The target is a LysR family transcriptional regulator from Leuconostoc mesenteroides.

Target sequence: MEIKQLEYFVTAHNCGSLSKAAAKLFTTQPNVSRVIKLFEQELGSPLFERTSKGLKLTAYGKSIYSYAKKF

Starting minibinder: HSSNEGETPEEREERKRRLEERVDEMSTDSSYAKQQLRNLYRQLAEARARGGGEENEERIRELERQIEELERKIDAAMLEMFIEIIAFLN

Predicted complex (target, then binder):
Amino acid sequence: MEIKQLEYFVTAHNCGSLSKAAAKLFTTQPNVSRVIKLFEQELGSPLFERTSKGLKLTAYGKSIYSYAKKF
Amino acid sequence: HSSNEGETPEEREERKRRLEERVDEMSTDSSYAKQQLRNLYRQLAEARARGGGEENEERIRELERQIEELERKIDAAMLEMFIEIIAFLN
């Protein structure tokens, strides 16, 4: 687990979009998606789910985010 | 969902409260450390603008070392805290 994974996760949620997060992080959307995917694999649970309104936190994602946003 | 043996709901809530206190403390420490990091970057920029000279080059290298060490300490502390958070949630 790396700090980059936490940063990408928080930024993706705050922006509401992987492409907006990529712009803010000075990287590409495929890279942001890949980093978050690897993070989810390491945690053993998805952090995001797709909805009709876009990117949404899972229940597990909400729990992680509540602690992560303080940093 | 199964819990660890011998942990009551009250004990889990107390463990959660202690974790949240540690997270708040870490957030405060992180803010202070980040302020120190910004100050070191400012000093580095000033030293680089001053230009050459052996003494100034040594100052630049020392500032770079201090920045790298502080960044490592901040990262290690944050990762350690998230390992504890993940252990609590799982």
């Amino acid at each position: 687990m790396e700090i980059k994974q936490l940063e990408y996760f928080v930024t993706a949620h705050n922006c509401g979009s992987l492409s907006k997060a990529a712009a803010k992080l000075f990287t590409t959307q495929p890279n942001v998606s890949r980093v978050i995917k690897l993070f989810e694999q390491e945690l053993g649970s998805p952090l995001f789910e797709r909805t009709s309104k876009g990117l949404k936190l899972t229940a597990y994602g909400k729990s992680i985010y509540s602690y992560a946003k303080k940093f | 969902h199964s819990s660890n043996e011998g942990e009551t709901p009250e004990e889990r809530e107390e463990r959660k409260r202690r974790l949240e206190e540690r997270v708040d403390e870490m957030s405060t420490d992180s803010s202070y450390a980040k302020q120190q990091l910004r100050n070191l970057y400012r000093q580095l920029a000033e030293a680089r603008a001053r230009g050459g000279g052996e003494e100034n080059e040594e100052r630049i290298r020392e500032l770079e070392r201090q920045i790298e060490e502080l960044e490592r300490k901040i990262d290690a502390a944050m990762l350690e805290m998230f390992i504890e958070i993940i252990a609590f949630l799982n």

Every structure and outcome here comes from computer prediction, so the effects on binding are plausible estimates that have not been measured.

## Variant 1: F82Y

We begin with F82Y in the binder's second helix, and predicted binding is far weaker. In the starting design, F82 nestles among the target's L6, A68 and F71. Tyrosine keeps the ring but adds a hydroxyl, which may be costly to bury among nonpolar neighbours. The model cannot place this variant reliably, so that explanation is an inference. The starting design remains the running best.

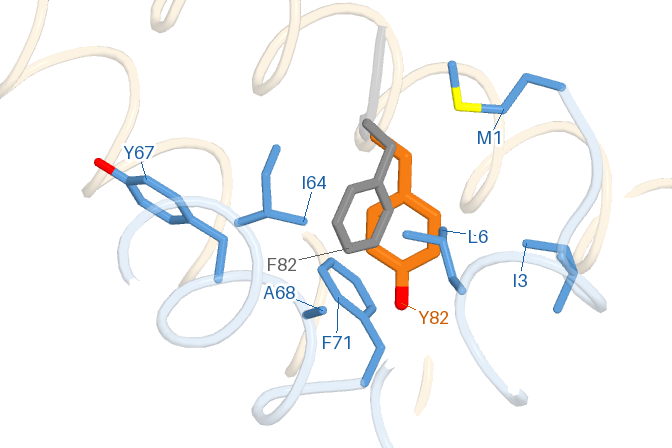
F82Y is shown near target L6, A68 and F71, with the old side chain gray, the new one orange and the target's residues blue. The close-ups each come from a single predicted structure, whose polar contacts are dashed; a bond that most other predictions lack is treated as absent in the text.

## Variant 2: V23L, S27K, L79I

With V23L, S27K and L79I together, the design ranks worse. On the binder's first helix, V23 touches target Y67 and F71, and S27 hydrogen-bonds to the backbone of target K70. On the second, L79 lies against target M1, E2 and I3. A long, positive lysine may be a poor substitute for serine beside K70, but the new pose is uncertain and any of these changes could be responsible.

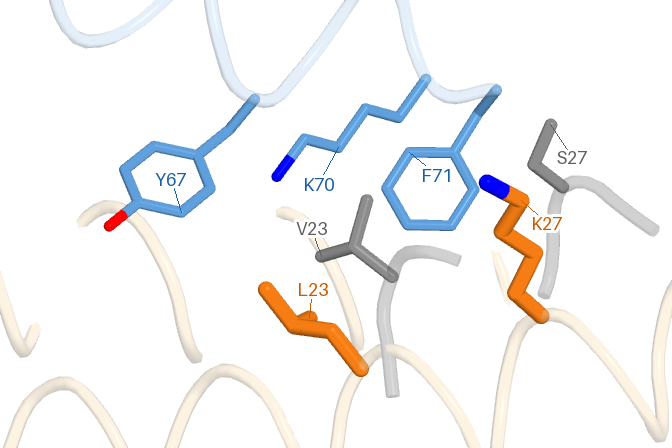
V23L and S27K are shown with target Y67, K70 and F71.

## Variant 3: L79V, F82Y

Pairing L79V with F82Y makes the design less likely to bind, by the model. Valine shortens the side chain facing the target's first three residues, while tyrosine again brings a hydroxyl to a nonpolar site. The drop is smaller than with F82Y alone, though there is no trustworthy pose to show why.

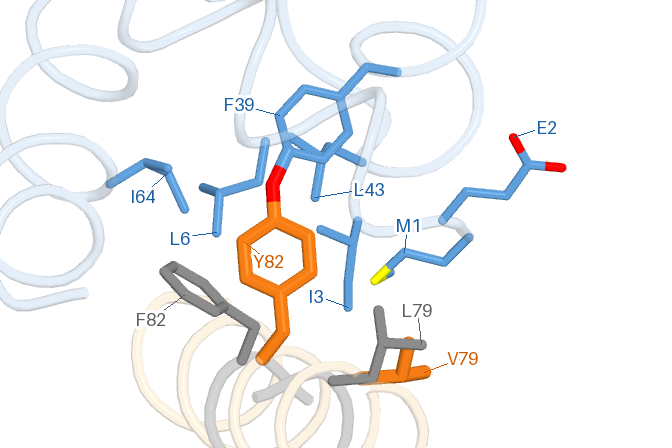
F82Y and L79V are shown with target M1, E2, I3 and L6.

## Variant 4: L19F, M81K, F82L

Computed binding goes down with L19F, M81K and F82L. The binder's L19 only grazes target Y67, whereas M81 and F82 both touch target F71. Lysine puts a charge where methionine offered a greasy surface, and leucine gives up the broad aromatic ring. Either could loosen the hold on F71, but the model does not settle on a complex.

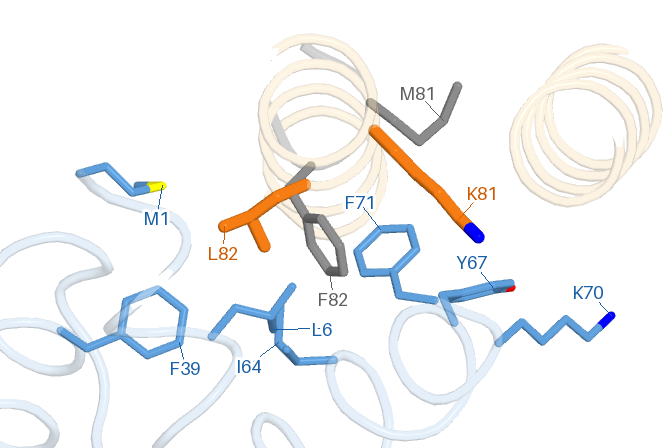
F82L and M81K are shown with target L6, Y67 and F71.

## Variant 5: D75T, F82A

Next come D75T and F82A, and the design ranks far worse. The binder's D75 rests against target I3, and threonine shortens its reach and removes its charge. Alanine strips away the whole ring that met target L6, A68 and F71. A gap there is a plausible cause, although the changes arrive together and the pose is unreliable.

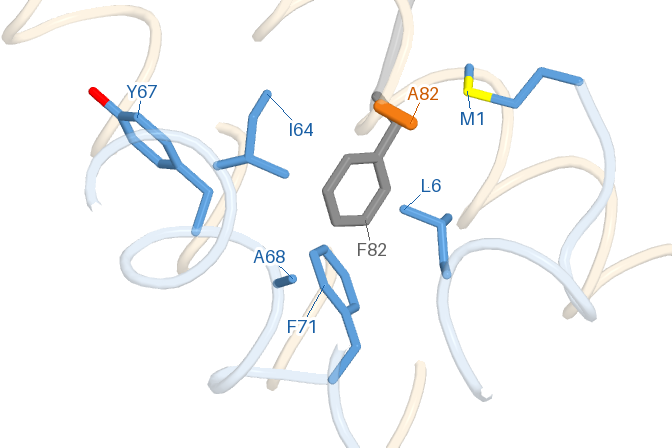
F82A, overlaid on the earlier design's pose, is shown with target L6, A68 and F71.

## Variant 6: K16R, L79F, I86V

For K16R, L79F and I86V, predicted binding is weaker. The binder's K16 is at the fringe, just brushing target Y67, and arginine preserves its charge. Phenylalanine adds bulk beside target M1, E2 and I3, while valine trims the I86 side chain that reaches target M1 and L43. Crowding or lost contact could each matter, and no dependable structure tells them apart.

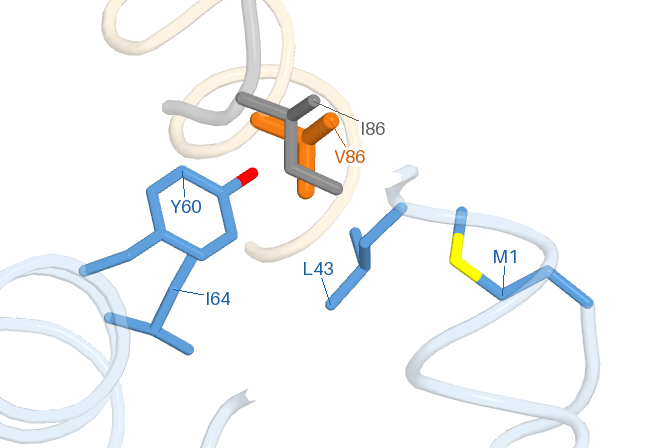
I86V is shown with target M1, L43, Y60 and I64.

## Variant 7: E20I

On its own, E20I ranks worse. The binder's E20, in the first helix, makes only glancing contact with target Y67, and the variant has no clear placement. The contacts do not explain this loss.

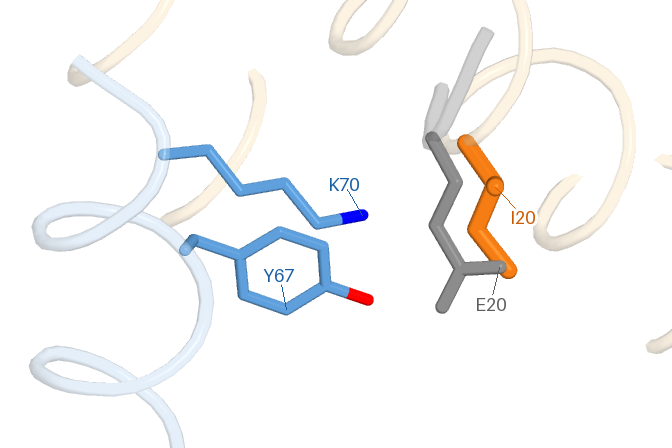
E20I is shown with target Y67 and K70.

## Variant 8: D24E, K34I, F82L

Combining D24E, K34I and F82L sends computed binding far down. The binder's D24 forms a salt bridge with target K70, and K34 hydrogen-bonds to the backbone of target F71. Glutamate keeps the charge at a different reach, but an isoleucine side chain cannot donate a hydrogen bond. With the ring at 82 also gone, the target's end may lose both polar and nonpolar support, though the pose is too uncertain to confirm it.

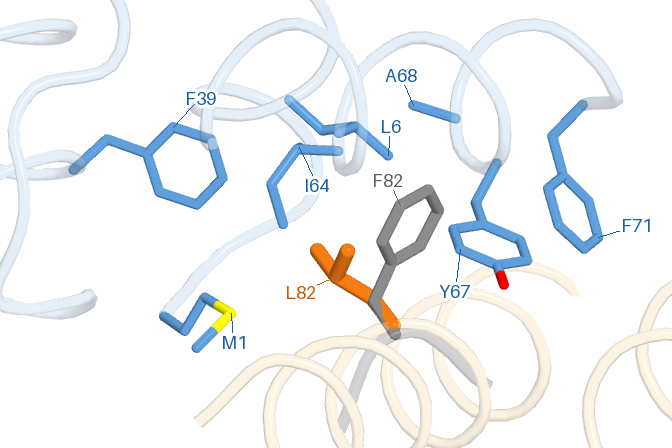
F82L is shown with target L6, A68 and F71.

## Variant 9: L19E, K34L, L89N

The variant with L19E, K34L and L89N is far less likely to bind, by the model. Near the end of the binder's second helix, L89 sits against target Y60, S63 and I64, and asparagine is a polar replacement for that greasy contact. Leucine at 34 cannot keep the side-chain hydrogen bond to target F71, and glutamate at 19 brings charge near target Y67. No convincing complex emerges to separate these effects.

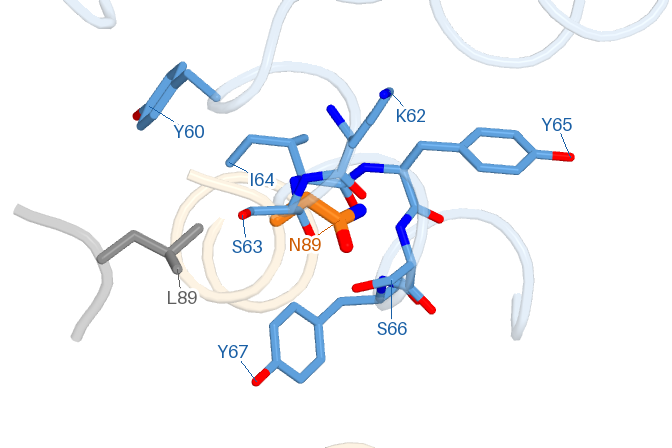
L89N, overlaid on the earlier design's pose, is shown with target Y60, S63 and I64.

## Variant 10: F82H

The single change F82H ranks far worse. Histidine offers target L6, A68 and F71 a smaller, more polar ring, and the model loses confidence in the pose. Taken with tyrosine, and with the variants containing leucine or alanine, this suggests that the site prefers a large, fully nonpolar ring.

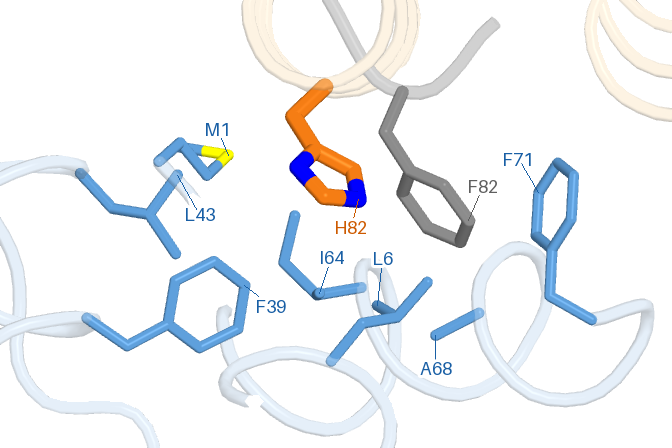
F82H is shown with target L6, A68 and F71.

## Variant 11: L79A

With L79A, predicted binding is stronger, and this becomes the running best. Leucine lay against target M1, E2 and I3, while alanine only just reaches M1. The binder's I86 also loses its contact with M1. So the gain does not come from added contact. Perhaps a small side chain leaves the start of the target chain more room to settle. Isoleucine, valine and phenylalanine are all bigger, but they appeared only alongside other changes.

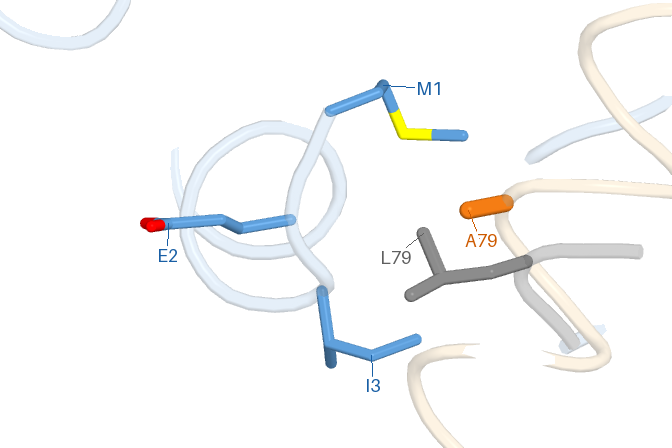
L79A is shown with target M1, E2 and I3.

## Variant 12: I85L

Adding I85L to the running best makes computed binding fall sharply. The binder's I85, in the second helix, leans on the ring of target Y67. Leucine has the same size and is just as nonpolar, but it branches farther from the backbone. That points to a need for a particular shape, although we have no reliable pose in which to see it.

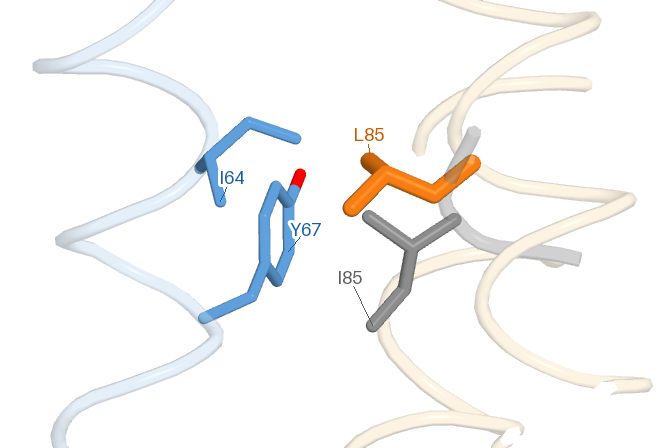
I85L is shown with target I64 and Y67.

## Variant 13: D75E, M78R

Together, D75E and M78R rank far worse. The binder's M78 touches target I3 and F71, so arginine brings a charge between hydrophobic side chains. Glutamate lengthens the acidic side chain at 75, which touches target I3 and lies near the acidic E2. Both could be unfavourable, and the model offers no firm placement.

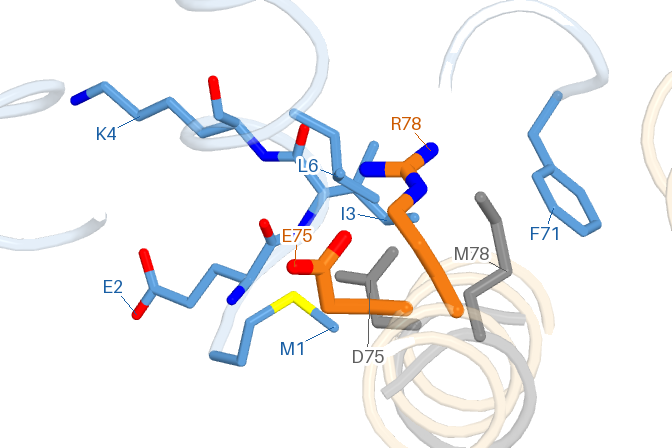
M78R and D75E, overlaid on the earlier design's pose, are shown with target E2, I3 and F71.

## Variant 14: L89H, N90F

At the binder's tail, L89H and N90F give weaker predicted binding. Leucine met target Y60, S63 and I64, but histidine retains only Y60. Phenylalanine at 90 rests on Y60 too, where asparagine merely skimmed Y60 and L43.

Elsewhere, the binder's S30 gains contact with target F71, M78 reaches target M1, and D75 trades side-on contact with I3 for a hydrogen bond to its backbone. Meanwhile, V23 loses target F71 and F82 loses target Y67. The new contacts apparently do not make up for those lost.

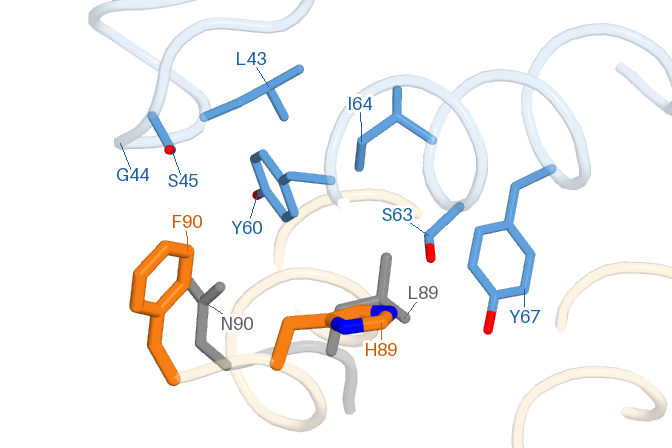
L89H and N90F are shown with target L43, Y60, S63 and I64.

## Variant 15: V23H, M78R

By the model, V23H with M78R is much less likely to bind. The binder's V23 presents a compact nonpolar surface to target Y67 and F71, and histidine is larger and more polar. Arginine again puts charge beside target I3 and F71. The pose is doubtful, and although both variants with M78R fare very poorly, neither tests it alone.

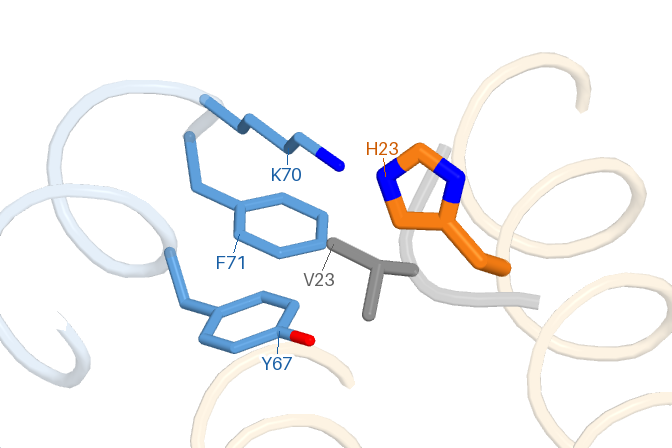
V23H is shown with target Y67, K70 and F71.

## Variant 16: D24N, K34R, M78L

Computed binding goes up with D24N, K34R and M78L, and all three join L79A in the running best. At 24, the salt bridge to target K70 gives way to a hydrogen bond and close contact. R34 keeps the hydrogen bond to the backbone of target F71 and also lies against F71 and I3. L78 retains target I3 and F71 and adds L6.

Around them, the binder's S27 now touches target F71, and D75 meets target E2 and exchanges its contact with I3 for a hydrogen bond to that residue's backbone. F82 loses target Y67 and F71. A snugger fit around I3, L6 and F71 may explain the gain, but the credit belongs to the set.

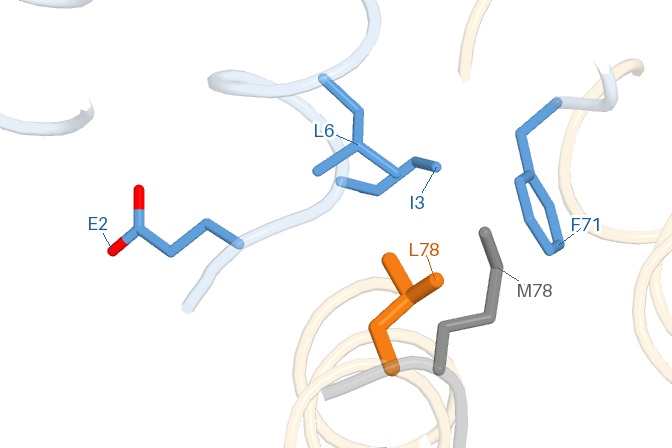
M78L is shown with target I3, L6 and F71.

## Variant 17: M26L, D75N

With M26L and D75N, the design ranks better, and both carry into the running best. Leucine at 26 touches target F71, as methionine did. The binder's D75 sat close to the like charge of target E2. Asparagine removes that charge while keeping the contact with E2 and the hydrogen bond to the backbone of I3. The binder's N24 loses its close fit against target K70 but still hydrogen-bonds to it. Relief of repulsion is a reasonable explanation, though M26L may also contribute.

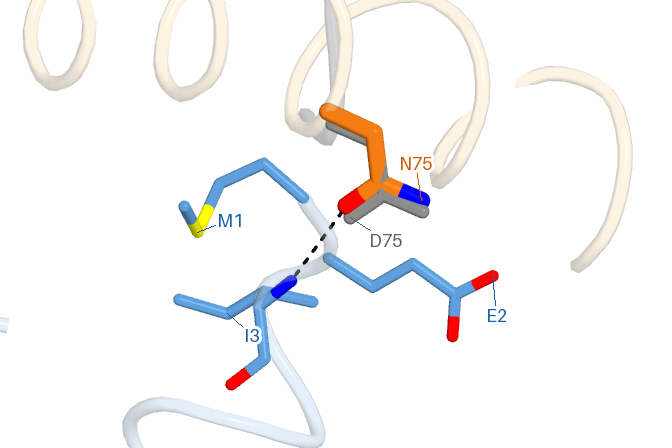
D75N is shown with target M1, E2 and I3.

## Variant 18: V23I, N75L, L78N

Predicted binding is far weaker with V23I, N75L and L78N. Isoleucine enlarges the binder side chain facing target Y67 and F71. Leucine at 75 has no polar group to offer the backbone of target I3, while asparagine at 78 puts an amide among target I3, L6 and F71. Swapping polar and nonpolar roles probably suits neither site, but the model finds no secure pose.

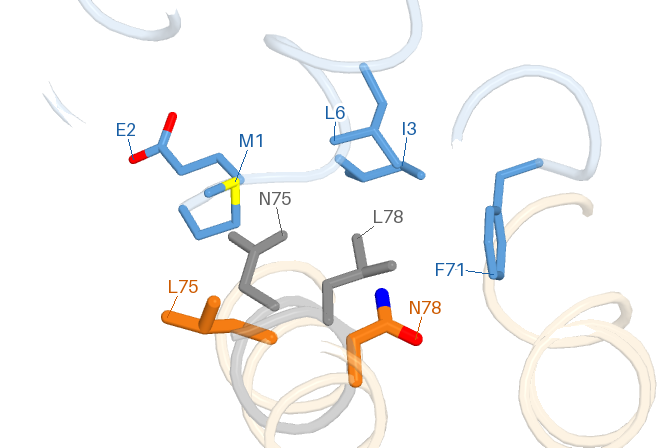
L78N and N75L, overlaid on the earlier design's pose, are shown with target E2, I3, L6 and F71.

## What this target wants

The overall best is variant 17, carrying D24N, M26L, K34R, D75N, M78L and L79A. It ranks far better than the start, and its interface is predicted with confidence.

Final sequence: HSSNEGETPEEREERKRRLEERVNELSTDSSYARQQLRNLYRQLAEARARGGGEENEERIRELERQIEELERKINAALAEMFIEIIAFLN

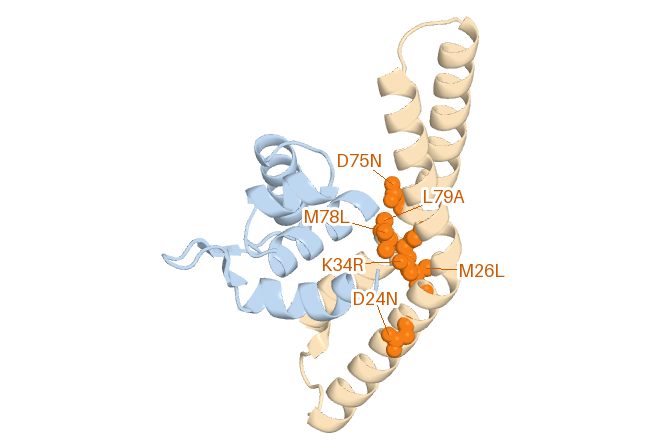
The whole final complex is shown with the target pale blue, the binder pale orange and the side chains that differ from the start as orange spheres.

The predictions favor a nonpolar core shared between the binder's helices. V23, L26, L78 and M81 surround target F71, while I74 and L78 meet target I3. F82 ends up against target M1, L6 and I64, and every variant replacing it ranks worse. L19, V23 and I85 cover target Y67, with isoleucine preferred over leucine at 85. Farther along, I86 meets target L43, and L89 covers target Y60, S63 and I64.

Around that core, the predictions favor hydrogen-bonding side chains: N24 for target K70, S27 for the backbone of K70, R34 for the backbone of F71, and a neutral N75 for the backbone of I3, beside the acidic E2. At binder position 79, a small alanine does better than leucine.

The clearest things to avoid, by the model, are a polar ring at 82 and leucine at 85. Variants with combined changes also caution against charged or polar side chains at 78, 81 and 89, purely nonpolar ones at 34 and 75, and a negative charge next to target E2.